The target was centromere protein M from the mussel Mytilus, or possibly one domain of it. Its binding site centred on a β-strand, with a helix on one side and a loop leading to a short helical stretch on the other. The binder was a 125-residue nanobody. All structures and binding outcomes described here were computed predictions, and none was measured in an experiment.

Target sequence: MTATVLKPHNKLPQFNTVTVLLVGAEGTGKHELAKGIISIDEPFSVQIRTATCLPLSTEDEESRPRIDFICFIVDLTNRESMRVVEESVKHIDLRYFLGRSCFVALKVKCPEKRGVGLELVSQFCDHYGAPILYGALETDQEKITLAKQVLNMAKVSAGLVNNISPLLIDSTRRPYDTQLL

Starting nanobody: EVQLLESGGGEVQPGGSLRLSCAASGFTFSDYSMSWYRQAPGKQREWVSTILTDGDTFYAESVKGRFTISRDNAKNTLYLQMSSLRAEDTAVYYCAKDRYPGGQEEYISVDGGYWGQGTLVTVKP

The predicted pose of the binder on its target:
């Protein structure tokens, strides 16, 4: 029982809450990124789920809260982490790629250990039209910097930014940004 | 059936220390992430700390550096070592079991689904 496709609007939103799903294989830094996100002081609640891969179990679908934002994590020194992401994106509704997801590539500054080519990752992310963030989780400052970038996107997708709805944001991103993919 | 029994609460002076324990039964303890939550009088229950099946730990910013979560899988027991206690730490503290076994999907800073009865910690002025 593994065939669940995550959908961004299939459940009611939680009051003043953003739920972020971090998807990444074991050892890719998803827990360190979670620590960074939790440490950011915001006037709303942040709930974090992690998954080593998608799809998620169907057995708990009714009890699972709405996932507002999905972050896919690739460790550039770990080919399995890329394979996990490549498979996992097949199990989400394509509407997540309209401002409700991002990719995070780690270990950019370790080219001697690189197992995943930067051009491969860039082309993959361009295919889905989702932003990619390059970063590190080695120091507290690096962790917080990357976490803020992720949380800033996630709060917009959850409608926690005044005067801009997630639906309006989705409808206006594509006309101007097709060449940025 | 899942049972979680907290203990170790009591009265303490500001700056003092307490160690909370949670005896767990009815499930394979080592397979699940475990959390502490607390609820002050008149407030909503808030997340305090989580320890995952691999031993990694997470803390709310308000307690980071003062509280330490740990587990003893051989004794099916979760611990919270509290130090440098402040008046705002006064609350009923709850042990919580994650709804899902560790592995594919894990919850951090969210409702774990199963709760103990709680143990009261009072920090006197």
């Amino acid at each position: 029982m593994t065939a669940t496709v995550l959908k961004p609007h299939n459940k009611l939103p939680q009051f003043n809450t953003v739920t972020v799903l971090l998807v990444g294989a074991e050892g890719t830094g998803k827990h360190e990124l979670a620590k960074g996100i939790i440490s950011i002081d915001e006037p709303f609640s942040v709930q974090i789920r992690t998954a080593t891969c998608l799809p998620l179990s169907t057995e708990d679908e009714e009890s699972r809260p709405r996932i507002d934002f999905i972050c896919f994590i690739v460790d550039l020194t770990n080919r399995e982490s890329m394979r996990v992401v490549e498979e996992s994106v097949k199990h989400i509704d394509l509407r997540y790629f309209l401002g409700r997801s991002c990719f995070v590539a780690l270990k950019v500054k370790c080219p001697e250990k690189r197992g995943v080519g930067l051009e491969l990752v860039s082309q993959f992310c361009d295919h889905y039209g989702a932003p990619i963030l390059y970063g590190a989780l080695e120091t507290d400052q690096e962790k917080i910097t990357l976490a803020k970038q992720v949380l800033n996107m996630a709060k917009v997708s959850a409608g926690l930014v005044n005067n801009i709805s997630p639906l309006l944001i989705d409808s206006t991103r594509r006309p101007y940004d097709t060449q940025l993919l | 059936e899942v049972q979680l029994l907290e203990s170790g609460g009591g009265e303490v002076q500001p700056g003092g220390s307490l160690r909370l324990s949670c005896a767990a039964s009815g499930f394979t303890f080592s397979d699940y992430s475990m959390s502490w939550y607390r609820q002050a009088p008149g407030k909503q229950r808030e997340w305090v700390s989580t320890i995952l099946t691999d031993g990694d730990t997470f803390y709310a910013e308000s307690v980071k550096g003062r509280f330490t979560i740990s587990r003893d899988n051989a004794k099916n027991t979760l611990y919270l070592q509290m130090s440098s206690l402040r008046a705002e730490d006064t609350a009923v503290y709850y042990c919580a079991k994650d709804r899902y076994p560790g592995g594919q999907e894990e919850y951090i800073s969210v409702d774990g689904g199963y709760w103990g009865q709680g143990t009261l910690v009072t920090v006197k002025p």

Residues were numbered sequentially along each chain, without an antibody scheme. In the starting design, which served as the first lead, CDR3 ran alongside the target strand, its Gln104, Glu106 and Ile108 pairing backbone to backbone with target Thr52, Thr50 and Ile48. CDR2 and framework Trp47 met the target helix bearing His31, Lys35 and Ile38.

The first mutant was Q104W+E105V. Besides its strand pairing, binder Gln104 had hydrogen-bonded to the backbone of target Cys53 and Pro55, while binder Glu105 had formed salt bridges with target Arg49 and Arg64 and rested against Leu56. The result was a predicted loss. The mutant could not be placed reliably, so its contacts were unknown, but it had probably suffered from trading well-matched polar groups for hydrophobic ones.

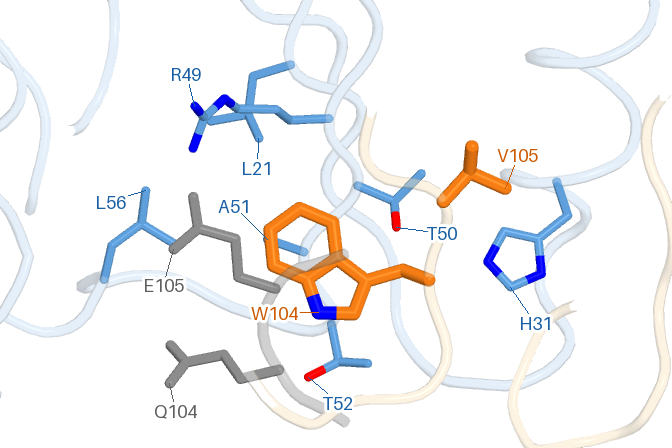
Q104W+E105V is laid onto the earlier design's pose near target Arg49, Thr52 and Leu56, with old side chains gray, new ones orange and target residues blue. Dashes in these pictures mark polar contacts in a single prediction; some don't hold up in repeat predictions, and the text doesn't count them.

D56W+F58E altered CDR2. Binder Asp56 had made a salt bridge with target Lys35 while lying near the like-charged Glu32, and binder Phe58 had leaned on target His31 and Lys35. Predicted binding fell, and no dependable pose emerged. Losing either the charge pair or the aromatic cover over the helix could have been responsible.

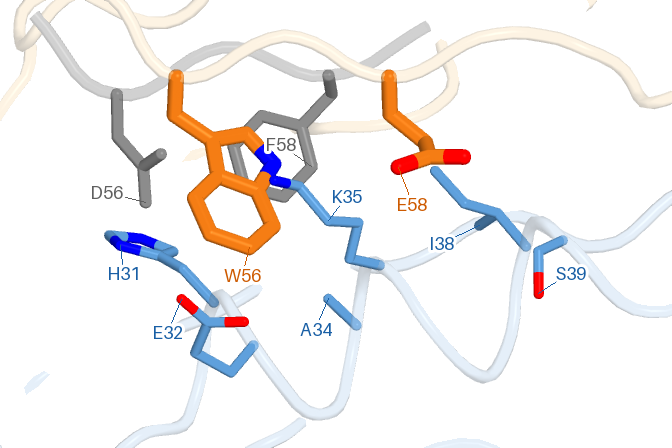
D56W+F58E is shown beside target His31, Glu32, Lys35 and Ile38.

In Y100P+I108R, both mutations lay in CDR3, where Tyr100 had touched target Asp60 and Ile108 had paired with target Ile48. This brought a predicted loss, with the binding mode unresolved. Proline may have distorted the loop, or arginine may have fitted poorly between the target's strand and helix.

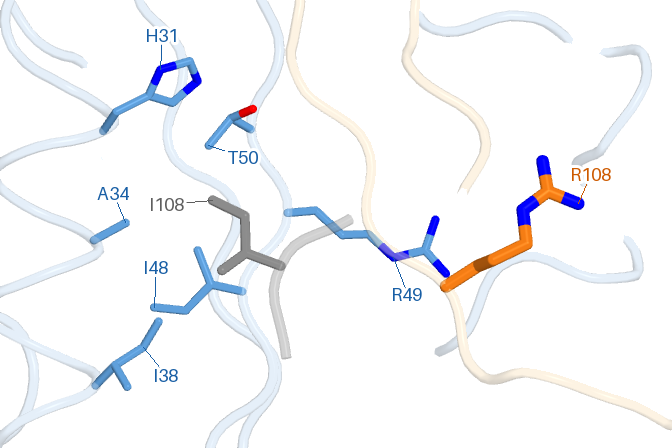
I108R is laid onto the earlier design's pose among target Ala34, Ile38, Ile48 and Thr50.

Q104G+E106Y removed the glutamine side chain that reached target Cys53 and Pro55, and replaced binder Glu106, which had hydrogen-bonded to target His31 and paired with Thr50. The model predicted a loss and gave no trustworthy complex. Missing polar contacts, added flexibility and the bulk of tyrosine were all plausible causes.

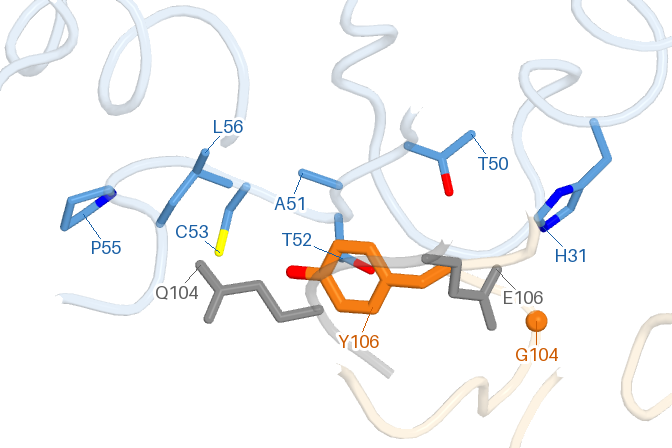
Q104G+E106Y appears with target His31, Thr50, Cys53 and Pro55.

The single mutation I108D changed the binder residue whose backbone paired with target Ile48. It was a predicted loss, and its placement was uncertain. Aspartate could in principle have made the same backbone bonds, but it favors strands less than isoleucine does, and its charge was probably unwelcome in these largely nonpolar surroundings.

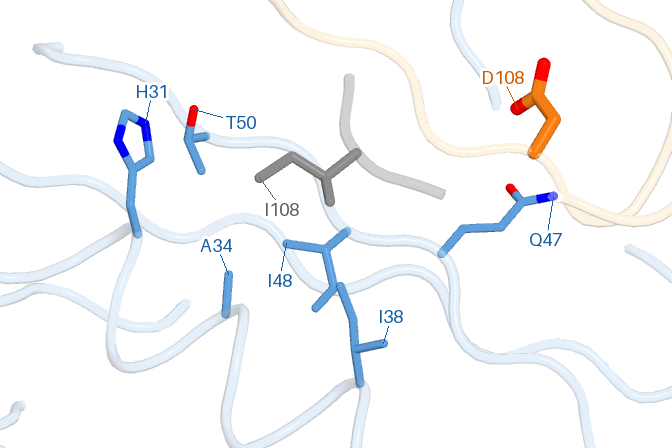
I108D is overlaid on the earlier design's pose near target Ile38, Ile48 and Thr50.

E105V, on its own, replaced the binder glutamate that bridged target Arg49 and Arg64. A predicted loss followed. Although there was no reliable structure to inspect, valine could not have offset the arginines' positive charge, which suggested that the salt bridges were useful.

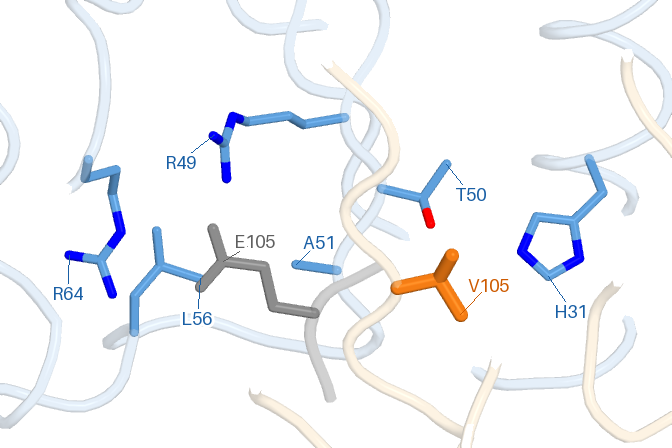
E105V is shown with target Arg49, Leu56 and Arg64.

R99Q+I108D combined the aspartate opposite target Ile48 with a change at binder Arg99, which had only grazed target Ser63. The pair registered a predicted loss and left the pose unsettled. I108D had been unfavorable alone, so little could be inferred about glutamine beyond its failure to compensate.

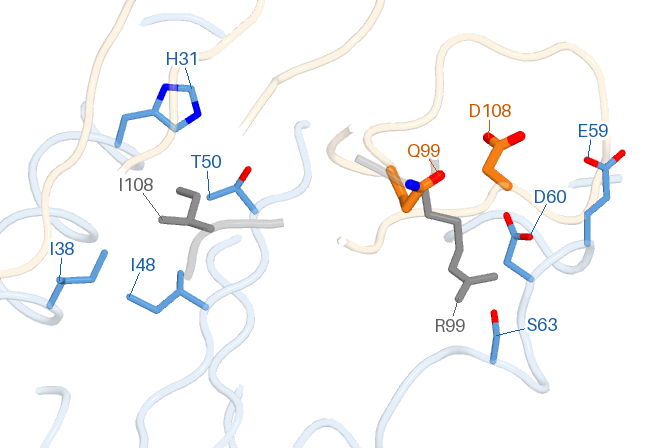
R99Q+I108D is laid onto the earlier design's pose with target Ile38, Ile48, Asp60 and Ser63.

S109K lengthened a CDR3 residue that had hydrogen-bonded to the backbone of target Val46. The predicted gain was large, and this mutant became the current lead. Lys109 itself made only glancing contact with target Val46 and Ile48. Elsewhere, binder Phe58 settled against target Ile38, and binder Val110 left target Gln47. The nanobody may have seated itself a little differently, but these modest shifts did not explain the size of the gain.

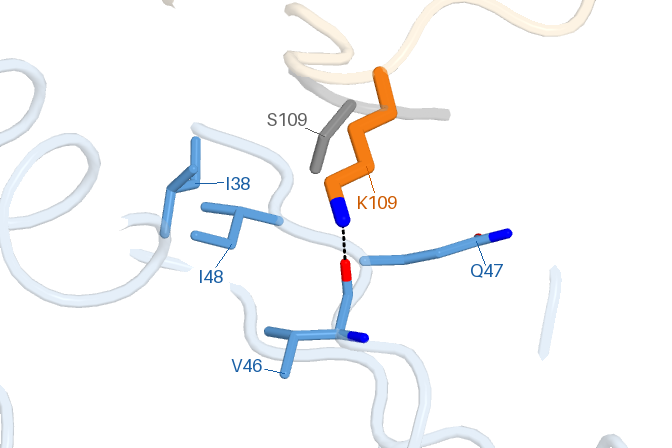
S109K is shown next to target Ile38, Val46, Gln47 and Ile48.

Y100Q+Q104L was built on that lead. Binder Tyr100 had contacted target Asp60 and hydrogen-bonded to Ser63, while binder Gln104 had engaged target Thr52, Cys53, Pro55 and Leu56. A large predicted loss resulted, with no credible docking. Leucine's inability to form side-chain hydrogen bonds with the target loop was a likely cause, though this mutant did not isolate it.

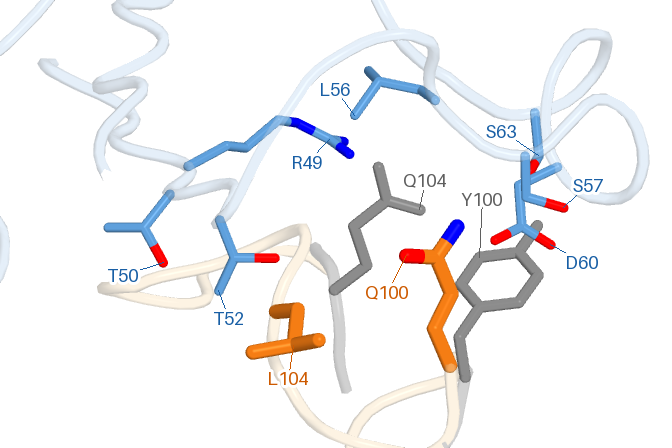
Y100Q+Q104L is overlaid on the earlier design's pose near target Thr52, Leu56, Asp60 and Ser63.

Y107N+G112P changed binder Tyr107, which had lain against target Arg49 and hydrogen-bonded to it, and binder Gly112, which had no persistent target contact. Together they gave a predicted gain, and both were carried forward. Asn107 kept both kinds of contact with the arginine, and Pro112 stayed off the interface, so the contacts offered no clear explanation. Proline may have stiffened CDR3 in a useful shape, but neither mutation could be credited separately.

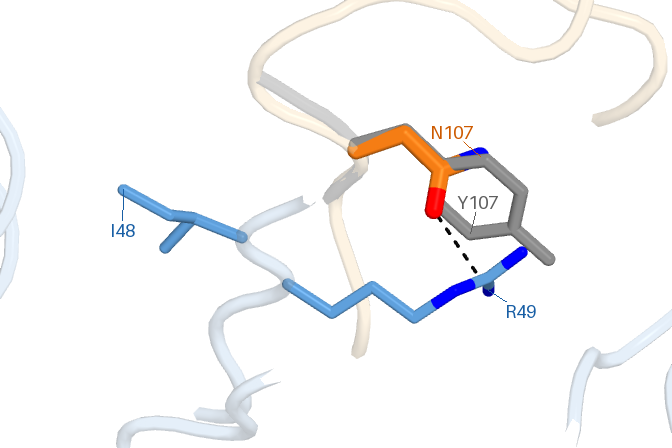
Y107N appears beside target Ile48 and Arg49.

Q104L+K109A replaced the binder glutamine bonded to target Cys53 and Pro55, along with binder Lys109, which in the current lead hydrogen-bonded to the backbone of target Val46. This produced a large predicted loss. Leu104 retained only the backbone pairing with target Thr52, and Ala109 merely brushed target Val46 and Gln47. Binder Ile108 also lost contact with target Thr50, while binder Val110 returned to Gln47. Giving up hydrogen bonds at both ends of the paired segment probably loosened it.

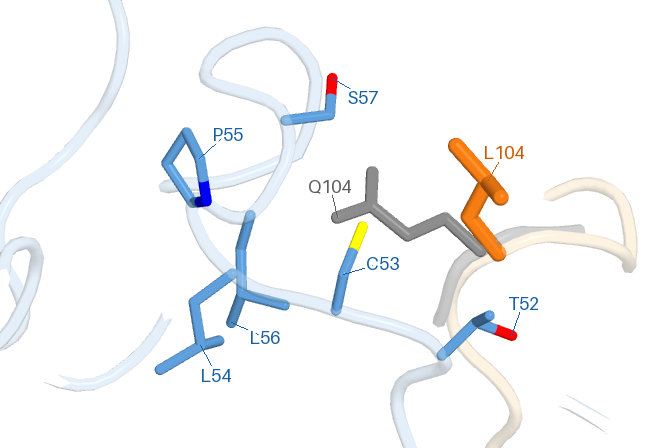
Q104L is shown with target Thr52, Cys53, Pro55 and Leu56.

D56H revisited CDR2, where Asp56 had a hydrogen bond to target His31, a salt bridge to Lys35 and a like-charged neighbor in Glu32. Predicted binding was essentially unchanged, and the current lead was kept. His56 hydrogen-bonded to target His31 and nestled against it. That contact, with relief from the repulsion, may have balanced the missing salt bridge.

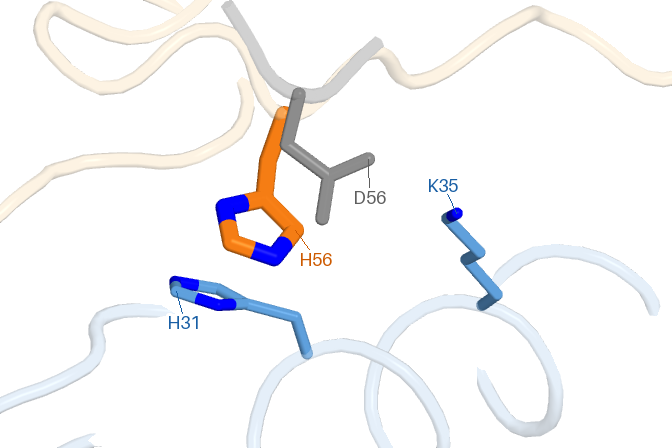
D56H is shown with target His31 and Lys35.

Q104G, now alone, stripped away the binder side chain that had bonded to the backbone of target Cys53 and Pro55. The outcome was a predicted loss. Gly104 still paired with target Thr52, but the other loop contacts vanished. Glutamine therefore seemed to contribute beyond its backbone, although glycine's flexibility may have added to the cost.

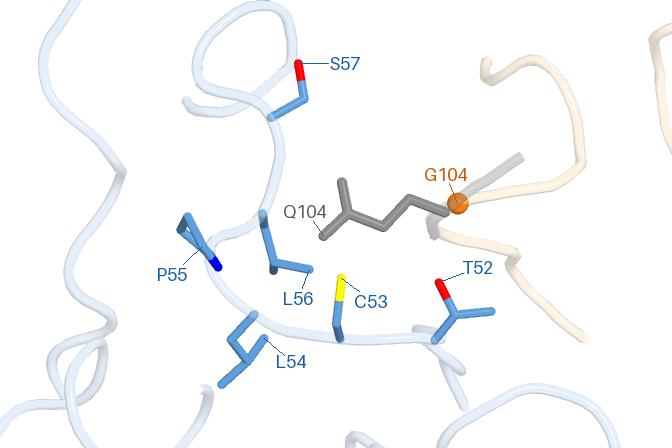
Q104G appears alongside target Thr52, Cys53, Leu54 and Pro55.

Y100Q+V110G changed binder Tyr100, which had touched target Asp60 and Ser63 and hydrogen-bonded to the latter, and binder Val110, which had no lasting contact. The pair yielded a predicted gain and became the current lead. Gln100 preserved the Asp60 contact and the Ser63 hydrogen bond, while Gly110 skimmed target Gln47. Binder Lys109 gained backbone pairing with target Ile48, and binder Arg99 and Gln104 closed onto target Ser63 and Leu56, respectively, although binder Asn107 lost its hydrogen bond to target Arg49. The smaller residues may jointly have let CDR3 settle more closely. The result also pointed toward leucine as the likelier problem in Y100Q+Q104L.

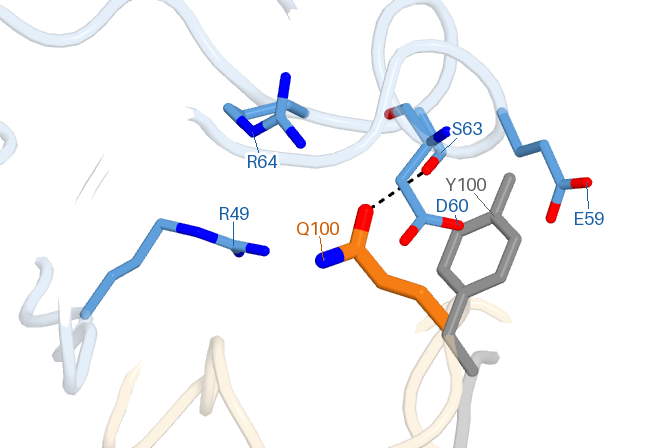
Y100Q is shown among target Arg49, Asp60, Ser63 and Arg64.

Q100W+E105W put tryptophans in place of binder Gln100, the partner of target Asp60 and Ser63, and binder Glu105, the partner of target Arg49, Arg64 and Leu56. The prediction stayed about level, so neither mutation was kept. Trp100 lay against target Arg49, Ser63, Arg64 and Pro65, and Trp105 against target Leu21, Arg49, Leu56 and Pro65. Binder Asp98 gained a salt bridge with target Arg49, binder Gln104 a hydrogen bond to target Ser57, and binder Lys109 contact with target Val46. Broad aromatic packing and a substitute charge partner may have repaid the loss of glutamate in a way that the small valine had not.

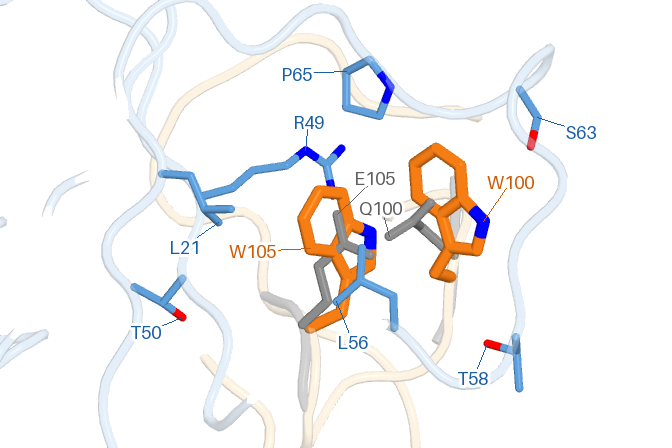
Q100W+E105W is shown with target Leu21, Arg49, Leu56, Ser63 and Pro65.

The best design overall carried Y100Q+Y107N+S109K+V110G+G112P. It showed a large predicted gain over the start, and its interface was modelled with confidence.

Final nanobody: EVQLLESGGGEVQPGGSLRLSCAASGFTFSDYSMSWYRQAPGKQREWVSTILTDGDTFYAESVKGRFTISRDNAKNTLYLQMSSLRAEDTAVYYCAKDRQPGGQEENIKGDPGYWGQGTLVTVKP

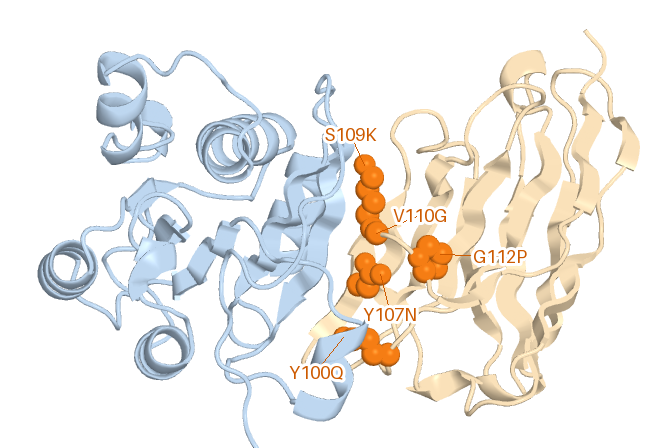
The whole final complex is shown with the target pale blue, the binder pale orange and the side chains that differ from the start as orange spheres.

Against this target, the predictions favored a CDR3 that paired with the strand through the backbones of binder positions 104, 106, 108 and 109. They preferred glutamine at 104, to hydrogen-bond with the adjoining target loop, and nonpolar isoleucine at 108, against target Ile48 and Thr50. Lysine at 109 was much better than serine, for reasons that remained unclear. Glutamate at 105 suited target Arg49 and Arg64, although tryptophans at both 100 and 105 did about as well. Tyrosine was not required at 100 or 107, where smaller amides were favored in company with Gly110 and Pro112, respectively.

Over the target helix, the favored design kept hydrophobic Trp47, Leu52 and Phe58, and binder position 56 accepted aspartate or histidine. The predictions argued against glycine at 104, valine at 105 and aspartate at 108. They also disfavored every combination that put a hydrophobic residue at 104, placed a charge at 108 or replaced Asp56 and Phe58 together.